# Tuning a minibinder for an rRNA methyltransferase

The starting design is a 93-residue minibinder with three helices and a short strand. Its target is ribosomal RNA small subunit methyltransferase A from Anaplasma platys, possibly just one domain of it.

Target sequence: MVNITPLKTPRAMVDYSYLCSVLKMLFHCKRKTILNALKLRVDNAEEVLEKCNIDRNTRAEALSIEKLCVLANSLQAQKIALAE

Starting design: NNYSKKIKKLAKNFIKEIKKIIKELKKELKSEELDPEERKRIEKNINILEELLKEAKAIEKMSSKDDAEELISEFQVFFIKLPYNFEVEITDQ

This is the structural model for those sequences.
């Protein structure tokens, strides 16, 4: 049984479309630590993960939505273009 | 395999619940008591839910010949996005 209740406000302030693009990028790679997924598109992936307090060896599916939004905001602030 | 069946069963349950919430939110939009900011928030939630509904339907329709890893990956993208704007509870029944 599934129950869904809308939140009064989103859990994080993020560009939702950009967040979706980040998620597609992270889950595209099959054998993925977050570092390996990110470095395909992001030159300073190690620095970005460190600033976001994300363990580089964590898998993308283990991150909370809040952590994923922090990562997305950091990438967007650096103007990282994610195709599609 | 068992993962594919479980994921598709979950997708069916999500489809039912998302449709229910969309209907309830559209009913709220017809209320004359909403201020513009509340109306805008409800409209945004409906748009997000309509996109999620399309994703859940696509997951349910994935062929049994599709790679099981692809099905799992598509479900993970769908599932991880839910807490952004919703509280989600899943109970075994």
């Amino acid at each position: 049984m599934v129950n869904i209740t809308p939140l009064k406000t989103p859990r994080a302030m993020v560009d939702y479309s950009y967040l979706c693009s980040v998620l597609k990028m992270l889950f595209h790679c099959k054998r993925k630590t977050i570092l390996n997924a990110l470095k395909l598109r992001v030159d300073n992936a190690e620095e970005v993960l460190e600033k976001c307090n994300i363990d580089r060896n964590t898998r993308a599916e283990a991150l909370s939505i809040e952590k994923l939004c922090v990562l997305a905001n950091s990438l967007q602030a650096q103007k990282i273009a994610l195709a599609e | 395999n068992n993962y594919s069946k479980k994921i598709k069963k979950l997708a069916k349950n999500f489809i039912k619940e998302i449709k229910k919430i969309i209907k309830e939110l559209k009913k709220e939009l017809k209320s004359e008591e909403l201020d513009p900011e509340e109306r805008k928030r409800i409209e945004k939630n409906i748009n997000i839910l309509e996109e999620l509904l399309k994703e859940a339907k696509a997951i349910e329709k994935m062929s049994s010949k599709d790679d099981a890893e692809e099905l799992i990956s598509e479900f993970q993208v769908f599932f991880i996005k839910l807490p952004y704007n919703f509280e989600v509870e899943i109970t075994d029944q």

All structures and outcomes here are model predictions, so experiments might tell a different story.

The binder's strand pairs with the target's extended N-terminal segment, while helix 1 covers target V2, I4 and P6. Helix 3 rests against target L23, F27 and I65, and helix 2 meets target Y16. Each trial changes the binder and is compared with the template, the best design so far.

## Helix 3, the strand and their neighbours

Problem 1. What follows from S4→V in helix 1 and I80→M in helix 3?

Solution. The pair is superior by the score and enters the template. Position 4 has no lasting target contact either way. I80 touches target L23, F27 and L68, whereas the flexible M80 keeps only F27. Nearby, binder E74 gains a hydrogen bond to target H28, and binder V77 and K81 reach target K24 and C20. Helix 3 may settle differently, but neither change can be credited alone.

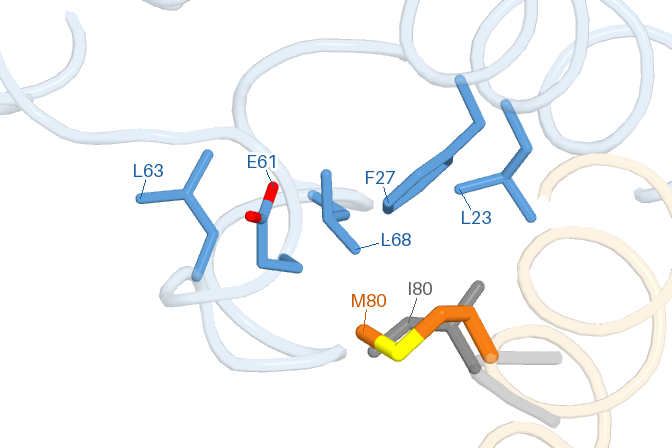
I80→M beside target L23, F27 and L68, with the old side chain gray, the new one orange and target residues blue. Throughout, dashed lines are the polar contacts of just the one model drawn; the discussion ignores those that don't recur across predictions.

Problem 2. How do N13→L in helix 1 and E89→T in the strand fare?

Solution. They roughly tie with the template, which stays. Position 13 still touches target V2, and position 89 keeps its hydrogen bond to target N3, which needs only backbone atoms. Binder K81 loses target L23.

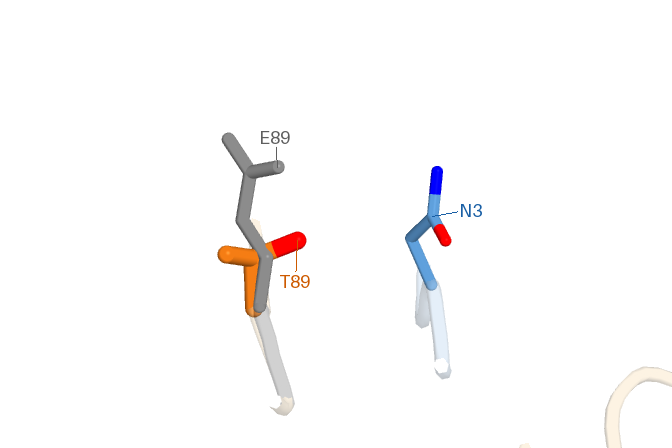
E89→T opposite target N3.

Problem 3. What about E87→F in the strand and T91→F in the following loop?

Solution. This variant is far inferior by the score and cannot be placed reliably on the target. In the template, these positions make backbone hydrogen bonds with target T5 and M1, and E87 forms a salt bridge with target R11. Losing that charge pair could be responsible, as could the bulk of either ring.

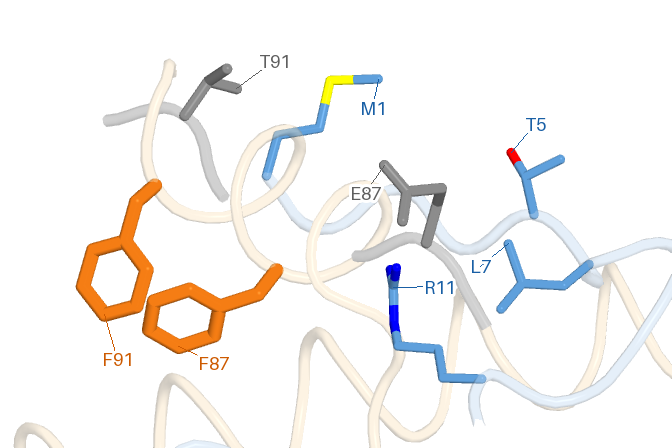
E87→F and T91→F overlaid on the template's pose, near target M1, T5, L7 and R11.

Problem 4. Where do E17→V in helix 1 and K81→W in helix 3 leave the design?

Solution. It is far inferior by the score, with no dependable binding arrangement. E17 had lain along target V2, N3 and I4, hydrogen bonding to the I4 backbone, which valine's side chain cannot do. Tryptophan might also crowd target C20 and L23, where the slender K81 had fitted.

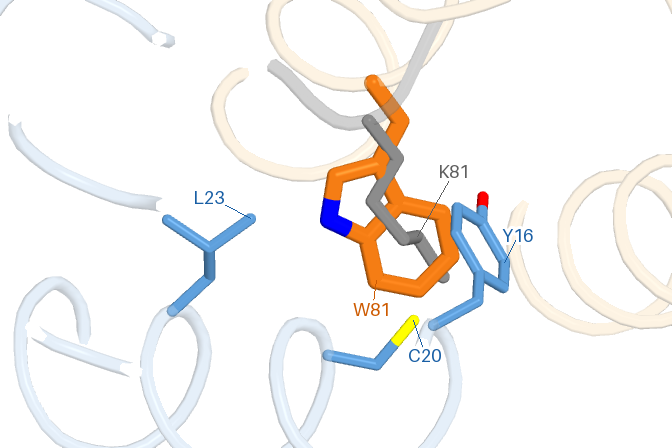
K81→W with target Y16, C20 and L23.

## Helix 2 and the surrounding interface

Problem 5. What does N45→Q do in helix 2?

Solution. Superior by the score, it joins the template. N45 only grazes target P6, but Q45 hydrogen bonds to the backbone of target L7. One extra methylene probably brings the amide within reach, outweighing the loss of binder K81's contact with target L23.

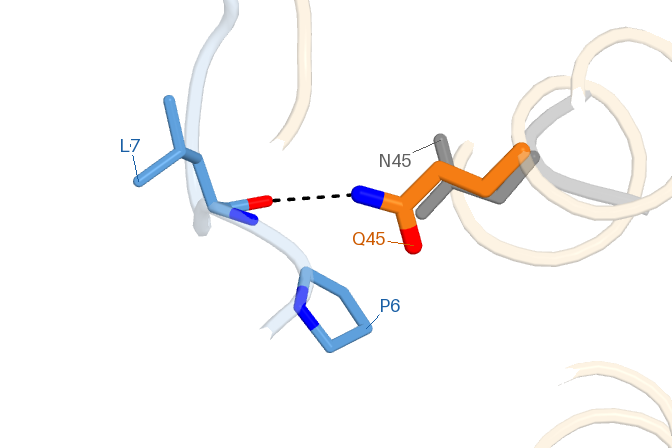
N45→Q near target P6 and L7.

Problem 6. How does R41→F, one turn earlier, compare?

Solution. It is inferior by the score and is dropped. R41 lies against target K8. The ring adds target T9 and P10, and binder E87 gains target L7. These extra contacts do not explain the decline.

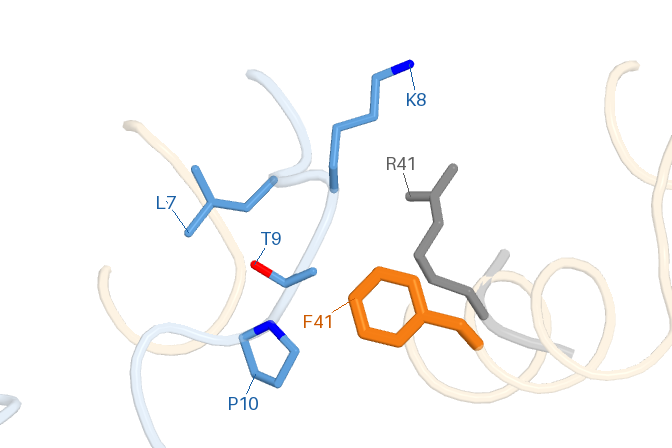
R41→F beside target L7, K8, T9 and P10.

Problem 7. What happens with E17→D and R41→E together?

Solution. By the score they are far inferior, and the binder's placement becomes uncertain. Aspartate keeps E17's charge but may be too short to reach the target I4 backbone. The charge reversal beside target K8 could also contribute.

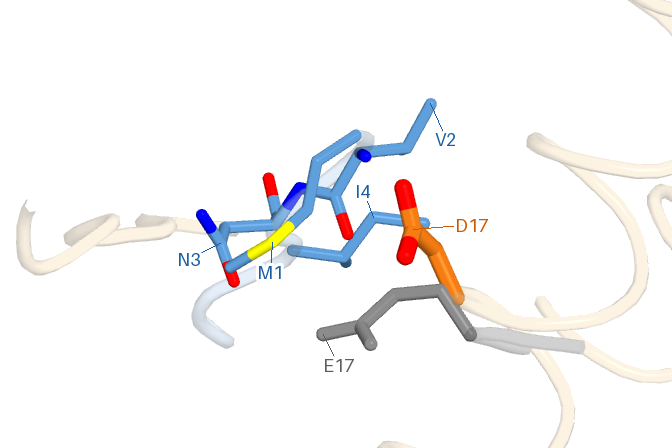
E17→D overlaid on the template's pose, along target M1 to I4.

Problem 8. What comes of combining Q45→T with M80→I?

Solution. The combination is far inferior by the score and yields no trustworthy complex. Threonine is probably too short for Q45's bond to target L7. M80 touches target L23 and F27 in this template, but isoleucine sat there in the starting design, so suspicion leans toward T45 or the pairing.

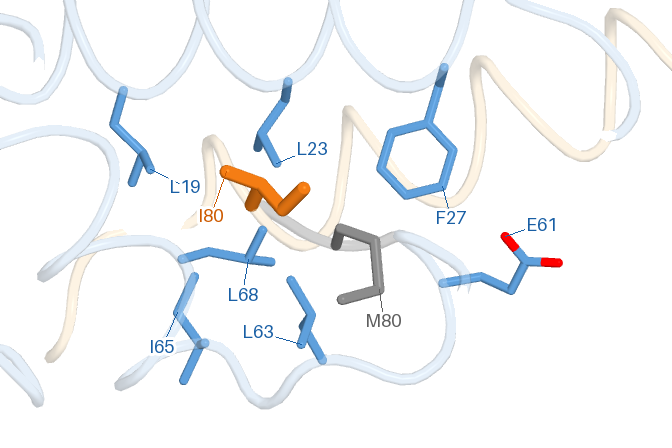
M80→I overlaid on the template's pose, among target L23, F27, I65 and L68.

Problem 9. How do K44→F in helix 2 and P83→L in helix 3 fare?

Solution. They are far superior by the score, and both enter the template. K44 has no stable partner, whereas F44 lies against target Y16, a suitable neighbour for an aromatic ring. L83 keeps proline's contact with target I65 and its backbone hydrogen bond to target R11.

Elsewhere, binder M80 gains target L68, binder L82 gains target I4, and binder Y84 hydrogen bonds to the target A12 backbone. Removing the rigid proline may let the helix end settle, though the two changes' shares are unknown.

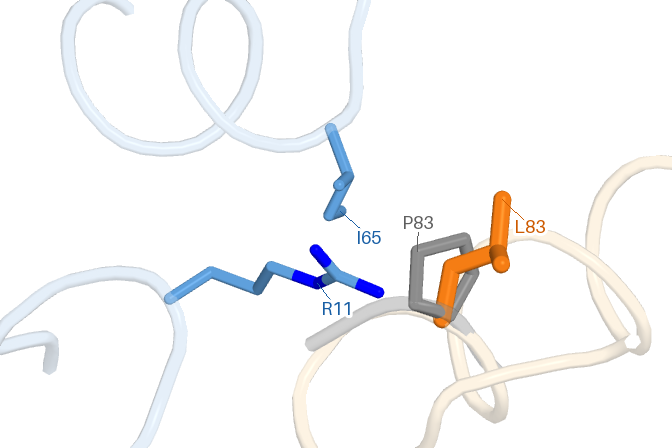
P83→L with target R11 and I65.

## The rim and the target's N-terminal segment

Problem 10. What is the effect of T91→S in the binder's tail?

Solution. The score hardly moves, so T91 stays. The backbone hydrogen bond with target M1 survives, suggesting that threonine's methyl group matters little.

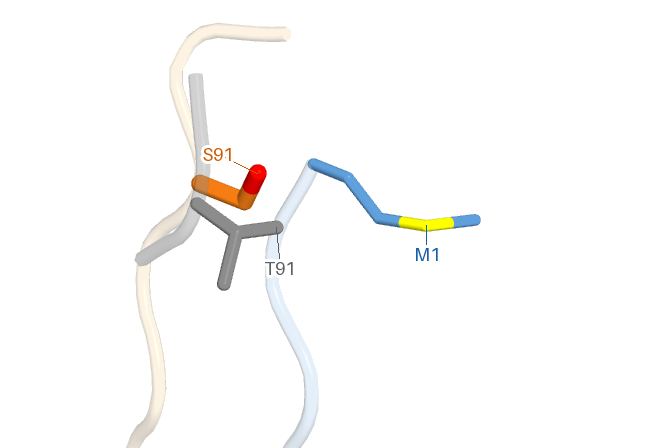
T91→S beside target M1.

Problem 11. What about Y3→R in helix 1 with R41→Y in helix 2?

Solution. The result is about level, and neither is kept. Position 3 has no persistent target contact before or after. Y41 retains target K8, adds T9 and P10, and hydrogen bonds to the target L7 backbone. Again, covering more of this loop brings no evident gain.

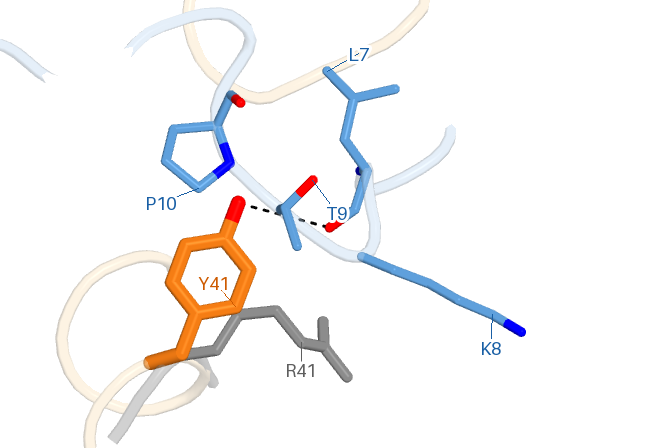
R41→Y along target L7 to P10.

Problem 12. How does N13→L do alongside S73→A in helix 3?

Solution. The score is much the same, and the template stands. L13 still meets target V2. A73 stays against target H28 but lacks the hydroxyl that bonded to the target F27 backbone, so that bond appears dispensable.

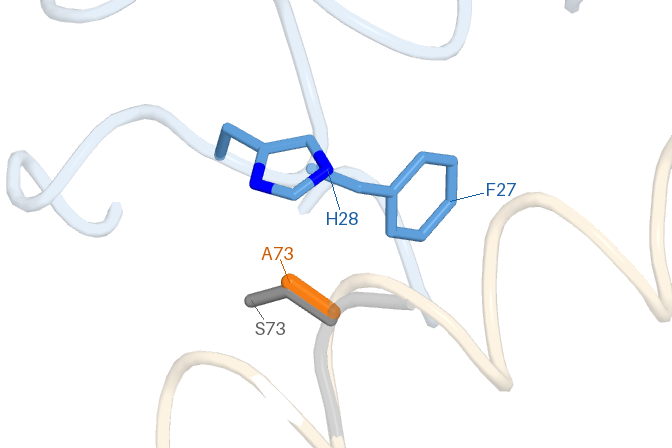
S73→A near target F27 and H28.

Problem 13. What follows from I21→Y in helix 1 and N85→I at the end of helix 3?

Solution. The design is far inferior by the score. Y21 keeps target I4 and P6 and hydrogen bonds to the I4 backbone, but binder E17 loses its own bond there and its contact with target N3. Binder L25 also leaves target P6.

N85 had touched target P10 and paired with the target L7 backbone, while I85 merely brushes P6 and L7. The larger ring, the branched isoleucine or both may disturb the fit along this segment.

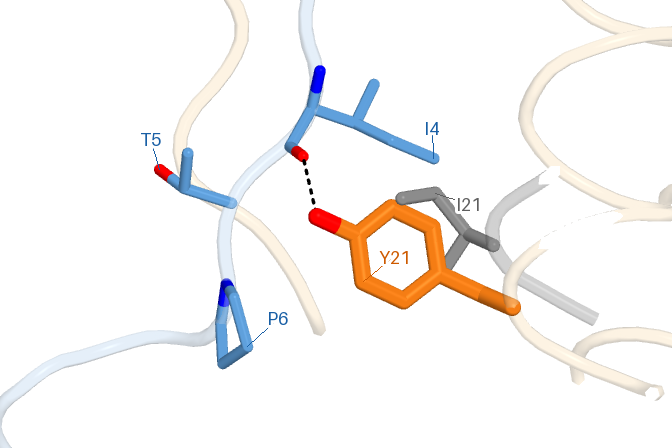
I21→Y against target I4, T5 and P6.

Problem 14. What does N13→L do alone?

Solution. It is essentially neutral and is not adopted. Both side chains touch target V2, so extra hydrophobicity seems to offer little here.

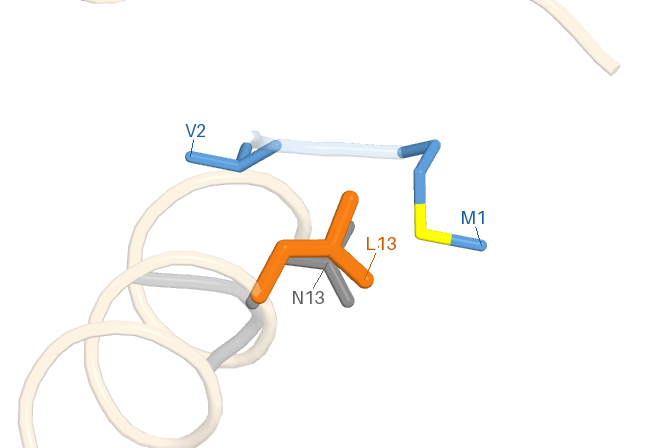
N13→L beside target M1 and V2.

## The helical faces and the strand edge

Problem 15. How do Q76→N in helix 3 and T91→S compare with the template?

Solution. They come out about even, and the template is retained. The shorter N76 still reaches target F27, and S91 preserves the backbone pairing with target M1.

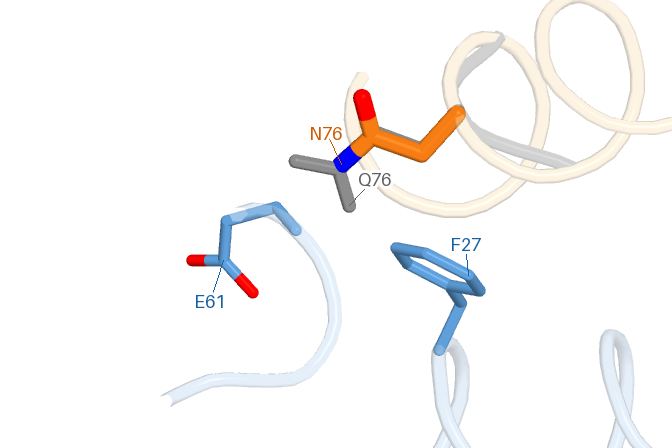
Q76→N with target F27 and E61.

Problem 16. What happens when helix 2 carries R41→Y and I48→V?

Solution. The score shows no clear difference, so neither is carried forward. Y41 again extends from target K8 to T9 and P10, and the smaller V48 still touches target Y16. Binder N85 loses target P10.

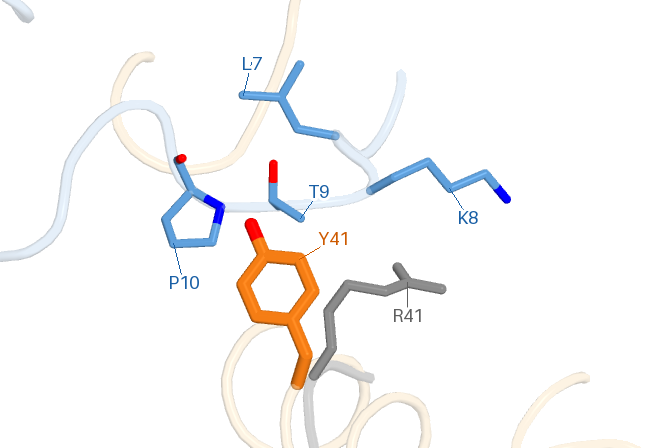
R41→Y next to target L7, K8, T9 and P10.

Problem 17. What is the effect of L82→F in helix 3?

Solution. By the score, phenylalanine is inferior. Both residues touch target I4, but binder M80 now loses target L68 and binder Y84 loses target I65. The larger ring may nudge helix 3 away from that hydrophobic surface.

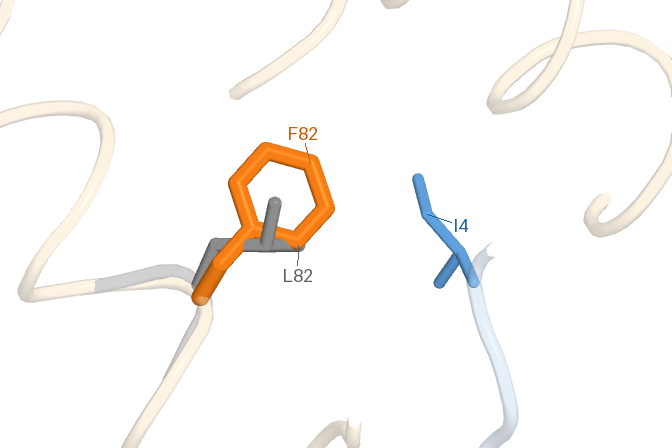
L82→F against target I4.

Problem 18. How does E89→T fare alone?

Solution. It leaves the score about where it was, and E89 stays. The backbone hydrogen bond with target N3 persists, apparently without needing glutamate's charge.

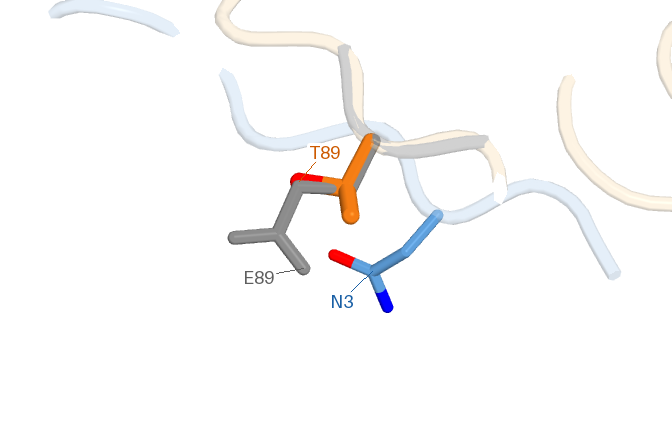
E89→T across from target N3.

## The whole interface

The best design comes from trial 9 and is far superior to the start by the score. It carries S4→V, K44→F, N45→Q, I80→M and P83→L.

Final design: NNYVKKIKKLAKNFIKEIKKIIKELKKELKSEELDPEERKRIEFQINILEELLKEAKAIEKMSSKDDAEELISEFQVFFMKLLYNFEVEITDQ

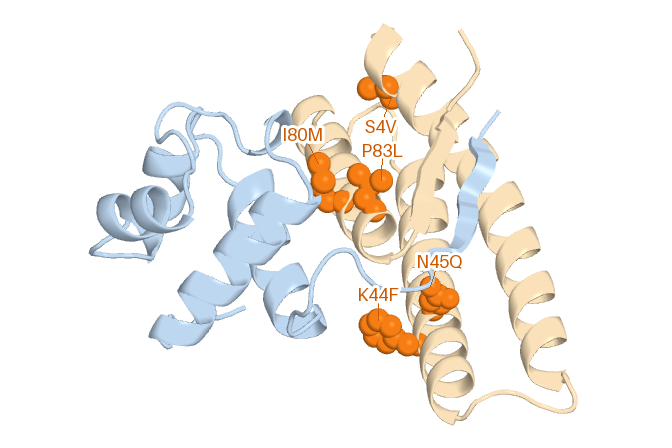
The final complex, with the target pale blue, the binder pale orange and side chains that differ from the start as orange spheres.

Along the target's N-terminal segment, the predictions favor backbone pairing through binder positions 85, 87, 89 and 91, backed by hydrophobic F14, I21, L25, L82 and F86. They also favor long polar side chains: binder E17 and Q45 reach the backbone of target I4 and L7, and binder E87 pairs with target R11.

On the target's helices, the favored design sets aromatic F44 and Y84 against target Y16, flexible M80 among target L23, F27 and L68, and aliphatic L83 on target I65. The gains involving binder positions 44, 80 and 83 all come from paired changes. Binder positions 13, 48, 73, 76 and 89 tolerate the substitutions tried, and 91 accepts serine.

The predictions argue against phenylalanine at binder positions 41 and 82. With less certainty, since these changes come in pairs, they also discourage shortening E17 or Q45, making position 41 acidic, placing isoleucine at 85, and adding large rings at 21, 81, 87 or 91.